Mutating a minibinder against a Sphingobacterium TPM domain-containing protein

The starting design was a 94-residue, mostly helical minibinder that lay across the helices and strands of a TPM domain-containing protein from Sphingobacterium. All structures and binding effects described here were computed, and none was measured in a lab.

Target sequence: MDIFSTEEQDRIVHAISVAEAKTSGEIRLVIDKKLKASSAMEAAVAYFEKLEMHKTGLNNGVLIYMAMDDHEFAMIGDRGLDTKLEANFWDETRELMISFFRRDDIVQGLIEGIHHIGDQLQRYFPRGVDDVNELPNDIYFGNLHERPVKKGHE

Starting binder sequence: MDKLKKNFFLAVKLKVGKPSEEDRELAEKAYKLFDRYRKEEGLKAREAAKKAVELLKKREEEEKDEKVKEIYKRMREFAQHFHMSVMSNWDKDQ

Folding the sequences together gives this model.
Amino acid sequence: MDIFSTEEQDRIVHAISVAEAKTSGEIRLVIDKKLKASSAMEAAVAYFEKLEMHKTGLNNGVLIYMAMDDHEFAMIGDRGLDTKLEANFWDETRELMISFFRRDDIVQGLIEGIHHIGDQLQRYFPRGVDDVNELPNDIYFGNLHERPVKKGHE
Amino acid sequence: MDKLKKNFFLAVKLKVGKPSEEDRELAEKAYKLFDRYRKEEGLKAREAAKKAVELLKKREEEEKDEKVKEIYKRMREFAQHFHMSVMSNWDKDQ
Repeated sequence: MDIFSTEEQDRIVHAISVAEAKTSGEIRLVIDKKLKASSAMEAAVAYFEKLEMHKTGLNNGVLIYMAMDDHEFAMIGDRGLDTKLEANFWDETRELMISFFRRDDIVQGLIEGIHHIGDQLQRYFPRGVDDVNELPNDIYFGNLHERPVKKGHE
Repeated sequence: MDKLKKNFFLAVKLKVGKPSEEDRELAEKAYKLFDRYRKEEGLKAREAAKKAVELLKKREEEEKDEKVKEIYKRMREFAQHFHMSVMSNWDKDQ
């Protein structure tokens, strides 16, 4: 059972692609149906390791993790973010996303959060002209490999 | 172990990978400072982490002994990376 429709997934993937085009940082979204760890942060850290997100050249990857049924999410970043970002970086993004999630507009909340993250990363890790790379912008569904995201529309 | 303490040390792991014995000791000190702000000032976790970072940054800037300065810097880095991590439940006040 898909958590998001194909159209919804396409909208989110597009937002990731737009955000990553602005920055040398990587943005990954991981969605579980149910939280499998003791906390959203524990799950997020495990996925960060599983997806090898520490392997960016500037250590500037960002992972957004959401457990849909638990209504919990986490946002974590690699160590390269520490020297650039200030105390309120996540607070503004969190408040924006929560305003949508509380209205049950999960998809738009993710899109707006991803846009906001991309704008913030652009300030400190702008993508150079020569940094055009193929971006891994697919959604990762943590309710397992049995439900990989398909980008084609039907 | 306390859920917040576990999360604090997960952020340490993100920051340094497998922490050295010295890093673990400094992370413990940083966590205790953060936890003191929570308990003594009644602050929520994010506010307490922000306060811990601000204090450690001030101590680092004021310190003239390079070894002690490095201790404050490492503690600040651990508290800062924890502050950079967000966990939220959108049904609840955080």

The binder's first helix ran along the target's M41, E42, V45, F48 and E49, and the end of its fourth helix sat by target D82. A short binder strand followed, pairing through its backbone with target M75 and F73. Just past it, binder W90 lay among target M66, H71, F73, I98, F101 and I106. The target has a W90 and a D91 of its own, so watch which chain is meant. Mutations always refer to the binder, and each variant was built on the running best and compared with it.

The bottom line on A11N was much poorer predicted binding. A11, in the first helix, had only grazed target M41. The asparagine instead brushed target H71, and the binder took up a different pose. A larger, polar side chain probably could not fit where this helix meets the target.

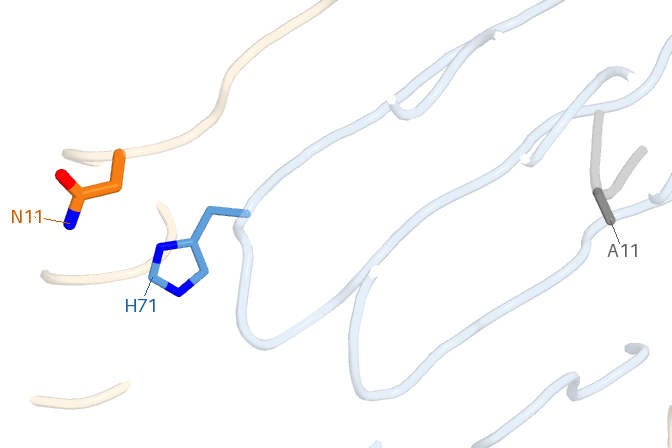
A11N near target H71, with the old binder laid onto the new pose; in the close-ups the old side chain is gray, the new one orange and the target's residues blue. Each close-up shows one of several predicted models, with close polar atoms joined by dashes; a bond that most other predictions lack is treated as absent in the text.

The next variant combined N7T, L10F, L14V and M87Y, and was predicted to bind far more weakly than the running best. Binder N7 had hydrogen-bonded to target S39, L10 and L14 had covered the greasy patch around target V45, and M87 had made only light contact from the strand. The variant could not be placed reliably, so no single mutation can be blamed.

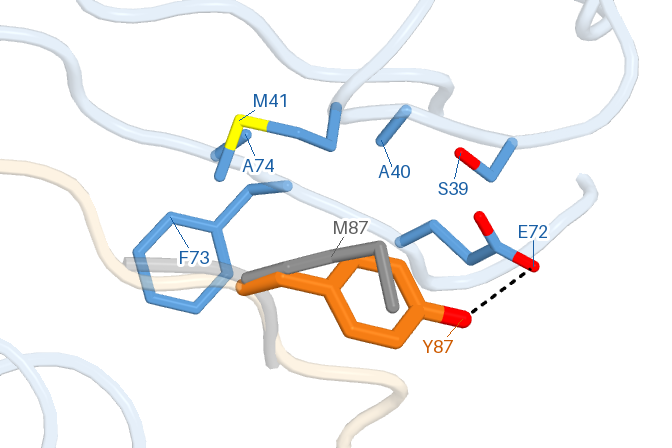
M87Y with target S39, A40, M41, E72, F73 and A74.

With K3L, K6R, N7S and S88N in place, the binder fell far short of the running best in the prediction. The original residues had supplied a contact and a hydrogen bond to target S39, a salt bridge to target E42 and, at binder S88, strand pairing with target F73. The docking was again too uncertain to show what replaced them.

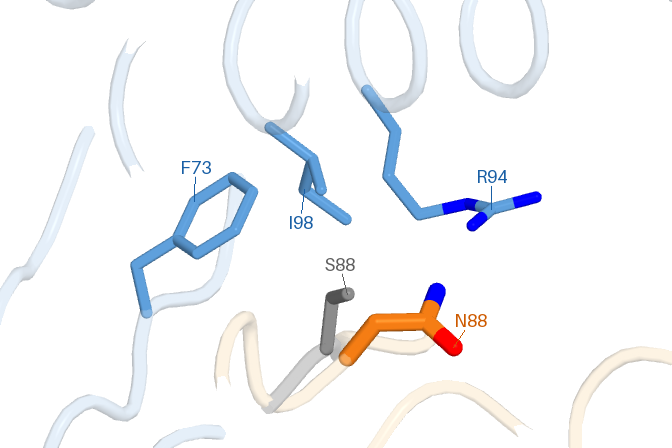
S88N with target F73, R94 and I98.

Once N7W, L14Y, V86K and W90V were introduced, the binder was expected to hold the target much more loosely. No dependable pose emerged. Putting a charge where binder V86 had met target M75 and W90, and shrinking the binder's tryptophan, are both plausible causes, though the bulkier first helix may also have contributed.

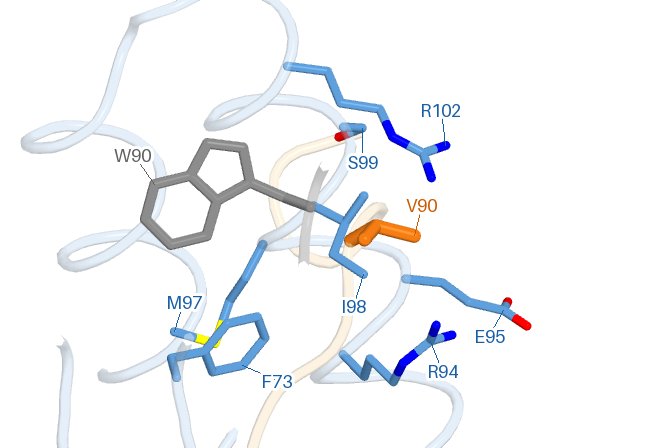
W90V, with the variant laid onto the earlier design's pose, near target F73, R94, I98 and R102.

Per the model, binding after L14W moved sharply downward. The tryptophan touched the same target residues as the leucine, V45, F48 and I76, but binder K13 lost its salt bridge to target E49 and binder H81 its hydrogen bond to the backbone of target G77. The larger ring seems to have disturbed its surroundings without reaching anything new.

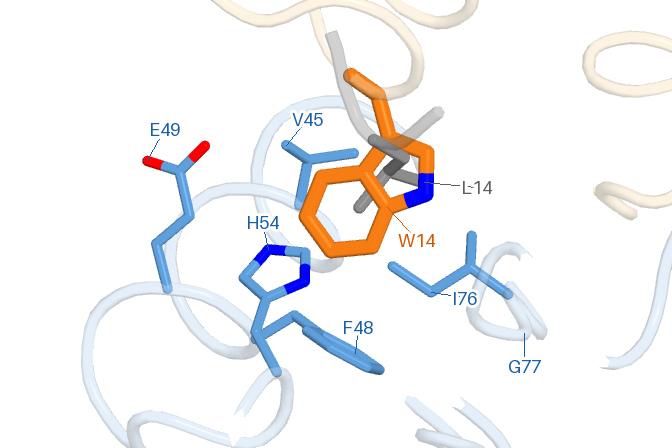
L14W with target V45, F48, E49, I76 and G77.

The sequence containing K13E, M84F, V86L and Q94M was predicted to bind more loosely. Reversing the charge at binder position 13 removed the salt bridge to target E49. Binder F84 touched target W90 but gave up the methionine's contacts with target L81 and L85, L86 no longer paired with target M75, and M94 had no lasting contact. Any of these could have mattered.

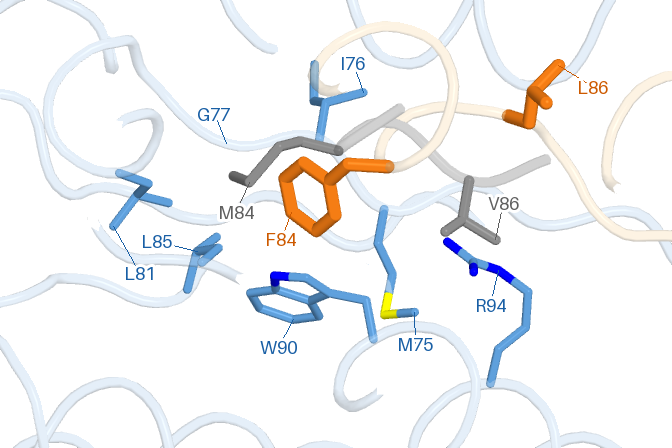
M84F and V86L with target M75, L81, L85, W90 and R94.

For K6R, L14M, R46F and N89F together, the bottom line was poorer predicted binding. Binder R6 traded the salt bridge with target E42 for a hydrogen bond to target S38, while M14 kept the leucine's neighbors. F46, in the third helix, leaned on target R94 in place of the salt bridge to target D91, and F89 lost the hydrogen bond to the backbone of target D70. The combined loss of polar pairings may explain the drop.

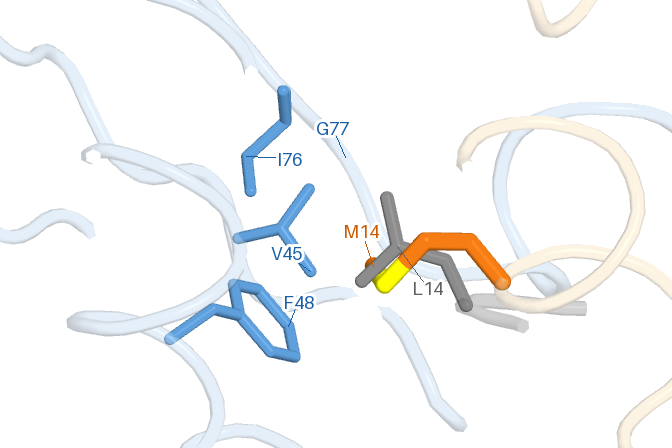
L14M with target V45, F48, I76 and G77.

M84W was evaluated alone, and its computed binding was weaker than that of the running best. At the end of the fourth helix, the methionine had rested against target L81 and L85, with a backbone hydrogen bond to target W90. The tryptophan touched target L81, D82 and W90 without that bond, and binder Q80 lost its bond to the backbone of target D82. New polar contacts to target E95 and D91 elsewhere apparently did not compensate.

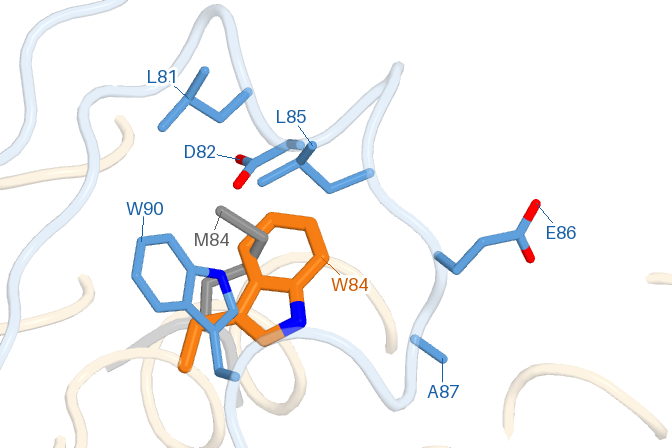
M84W with target L81, D82, L85 and W90.

With S85G in place, the binder underperformed the running best by a wide predicted margin. The serine, in the link between the fourth helix and the strand, had sat against target M41, whereas glycine only skimmed that area. Despite some gains elsewhere, binder L10 came away from target M41 and V45, and the salt bridge to target E49 went too. A more flexible link may have let the first helix slip.

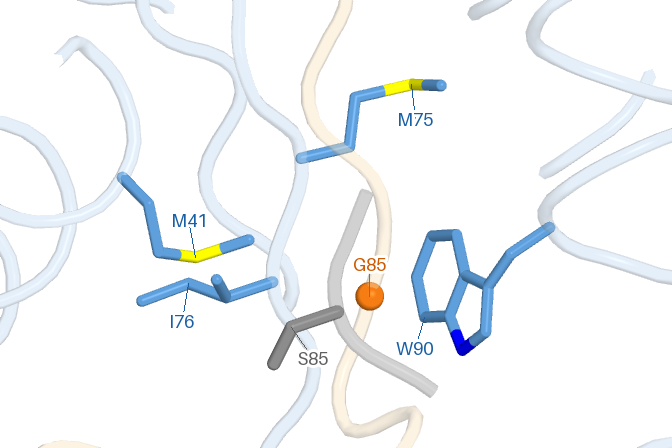
S85G with target M41, M75, I76 and W90.

Once L14M was made by itself, the modelled binder held the target more loosely. Methionine still reached target V45, F48 and I76, and a few contacts formed elsewhere, but binder H81 lost its bond to target G77, as it had with tryptophan here. The contacts explain this only partly. Leucine's compact, branched shape probably suits the patch better than either replacement.

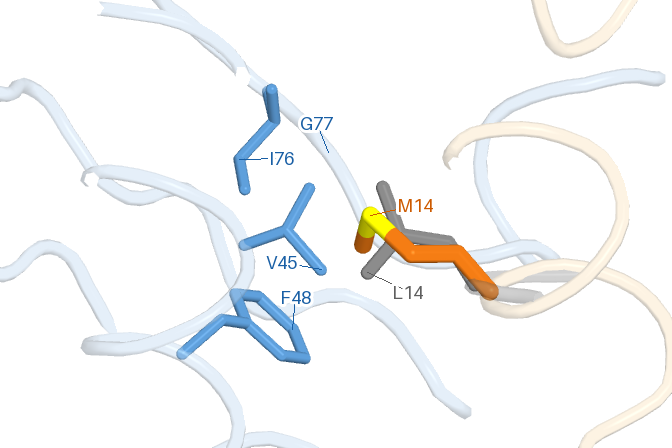
L14M with target V45, F48, I76 and G77.

Per the model, W90N sent binding steeply downward. The binder's tryptophan had filled a largely hydrophobic pocket lined by target M66, F73, I98, F101 and I106, and hydrogen-bonded to target H71. With asparagine there, the binder had no trustworthy placement. A small polar side chain cannot fill that space, which suggests the tryptophan is an anchor.

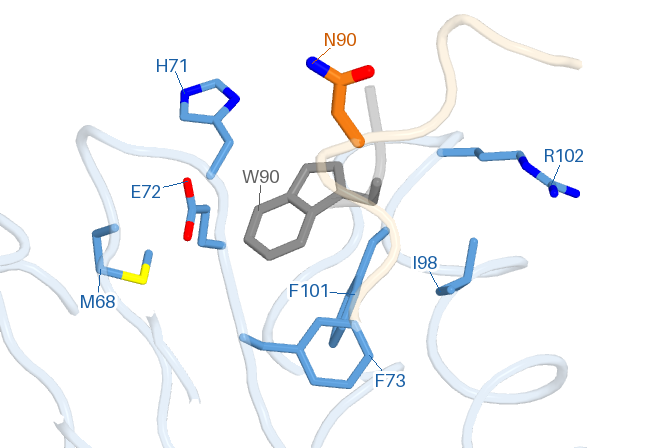
W90N with target H71, F73, I98, F101 and R102.

The sequence containing M87R bound more loosely in the prediction. This strand position went from light contact with target M41, F73 and A74 to firmer contact with M41, but the arginine found no salt bridge, and binder L14 lost target V45. An unpaired charge beside a hydrophobic patch is a likely cost.

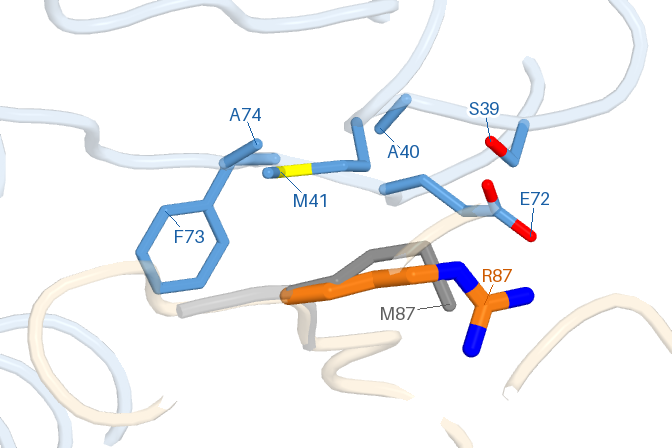
M87R with target M41, E72, F73 and A74.

The bottom line on S88V was improved predicted binding. Valine kept the backbone pairing with target F73 and the contacts with target F73 and R94. It gave up the serine's hydrogen bond to R94 and reached target I98, which binder W90 stopped touching. Valine favors strands and suits these nonpolar neighbors, which probably outweighed the lost bond. This variant became the running best.

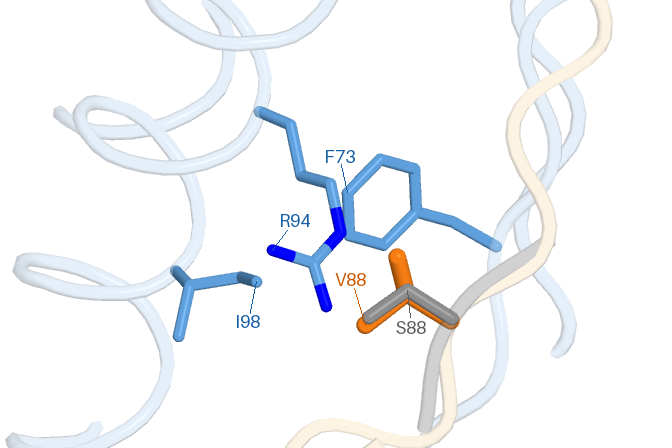
S88V with target F73, R94 and I98.

K15Y, A45T, M84R and M87F were evaluated together, and the variant was predicted to bind more strongly than the running best. Binder Y15 stayed against target R79 but lost the lysine's salt bridge to target D82, and position 45 had no steady contact before or after. Binder R84 hydrogen-bonded to the backbone of target D82 and L85, while F87 lay against target M41 as the methionine had. Binder N89 also gained a bond to target E72, and target I98 passed from binder V88 back to binder W90. The credit cannot be divided, and all four mutations were carried forward along with S88V.

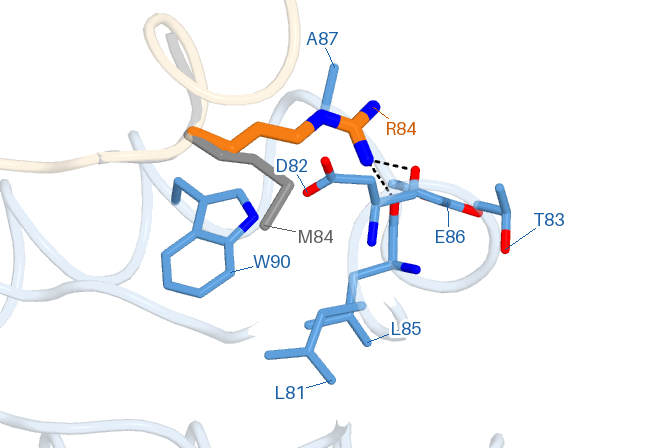
M84R with target L81, D82, L85, A87 and W90.

With A11F in place, the binder fell well below the running best in computed binding. Phenylalanine pressed against target M41, V45 and I76, where alanine had made almost no contact. However, binder N7 lost its bond to target S39, L10 lost target M41, and H81 lost its bond to target G77. Since asparagine had also done badly, the likely problem is size: there seems to be little room under this helix.

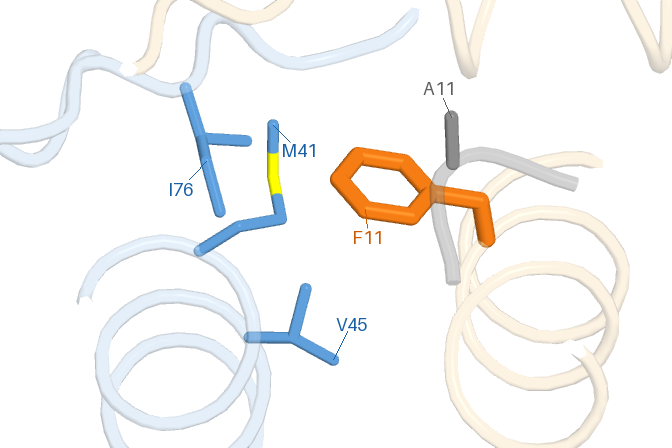
A11F with target M41, V45 and I76.

Once K3E, Y15N, H83E and D91P were introduced, the binder was predicted to bind much more loosely. Binder positions 3 and 83 had been marginal and remained so, and N15 kept only a trace of the tyrosine's contact with target R79. Binder P91 rested against target R102 in place of the aspartate's hydrogen bond to target H71. Proline may also have distorted the loop beside the binder's tryptophan, but this variant did not isolate it.

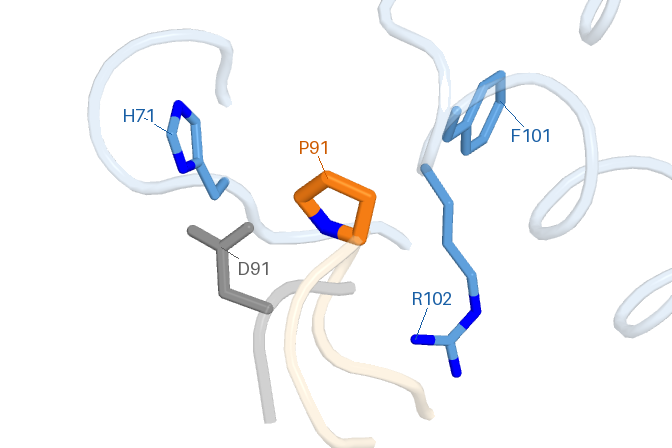
D91P with target H71, F101 and R102.

Per the model, binding after N89R moved downward. The asparagine, at the end of the strand, had hydrogen-bonded to target E72 and the backbone of target D70. Arginine still touched E72 but made neither bond, and formed no salt bridge despite the acidic neighbors. The adjacent loop also lost hydrogen bonds to target H71 and R102. A short side chain with the right geometry seems to matter more here than opposite charge.

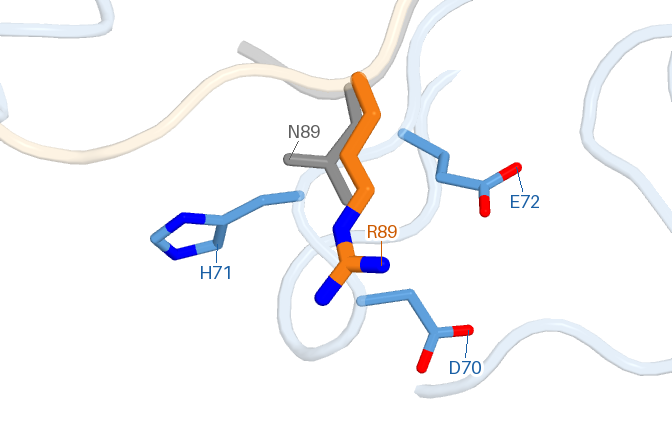
N89R with target D70, H71 and E72.

The sequence containing R84H was predicted to bind more tightly. Arginine had bonded to the backbone of target D82 and L85. Histidine hydrogen-bonded to the D82 side chain and stayed against target W90, while letting go of target L85 and A87. A compact, polar ring may serve both the acid and the aromatic neighbor, whereas the bulkier tryptophan tried earlier made no such bond. This mutation was kept.

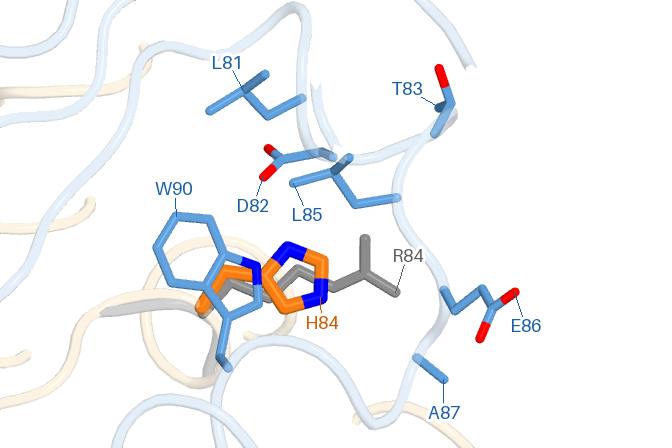
R84H with target D82, L85, A87 and W90.

That variant was the best overall, carrying K15Y, A45T, M84H, M87F and S88V relative to the start. Its predicted binding was far better than the starting design's, and its interface was modelled with confidence.

Final binder sequence: MDKLKKNFFLAVKLYVGKPSEEDRELAEKAYKLFDRYRKEEGLKTREAAKKAVELLKKREEEEKDEKVKEIYKRMREFAQHFHHSVFVNWDKDQ

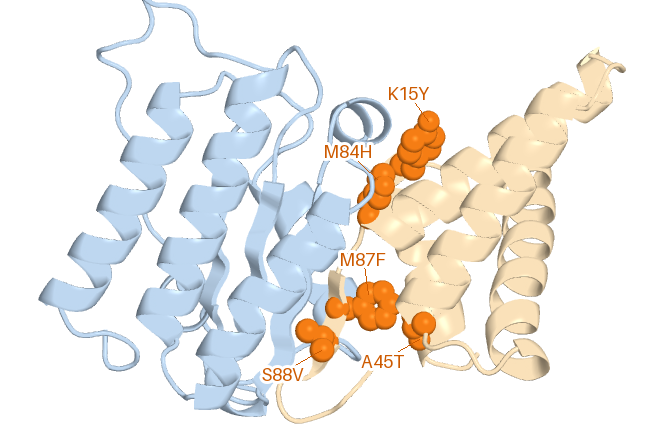
The whole final complex, with the target pale blue, the binder pale orange and the side chains that differ from the start as orange spheres.

For this target, the predictions favor a tryptophan at binder position 90 to fill the pocket around target F73, I98 and F101, preceded by a strand that pairs with target M75 and F73. That strand did best with valines at 86 and 88 and a short hydrogen-bonding asparagine at 89. Phenylalanine at 87 and tyrosine at 15 were compatible, though neither was tested alone. Histidines at binder positions 81 and 84 suited target D82. In the first helix, the predictions favor leucines at 10 and 14 over the hydrophobic patch and a small alanine at 11, flanked by K6, N7 and K13 to meet target E42, S39 and E49.

They argue against larger residues at binder position 11, methionine or tryptophan at 14, tryptophan at 84, glycine at 85, arginine at 87 or 89, and a small side chain at 90. Added contacts often came with poorer predicted binding when existing hydrogen bonds and salt bridges were lost, so check what a mutation does to its neighbors as well as what it touches.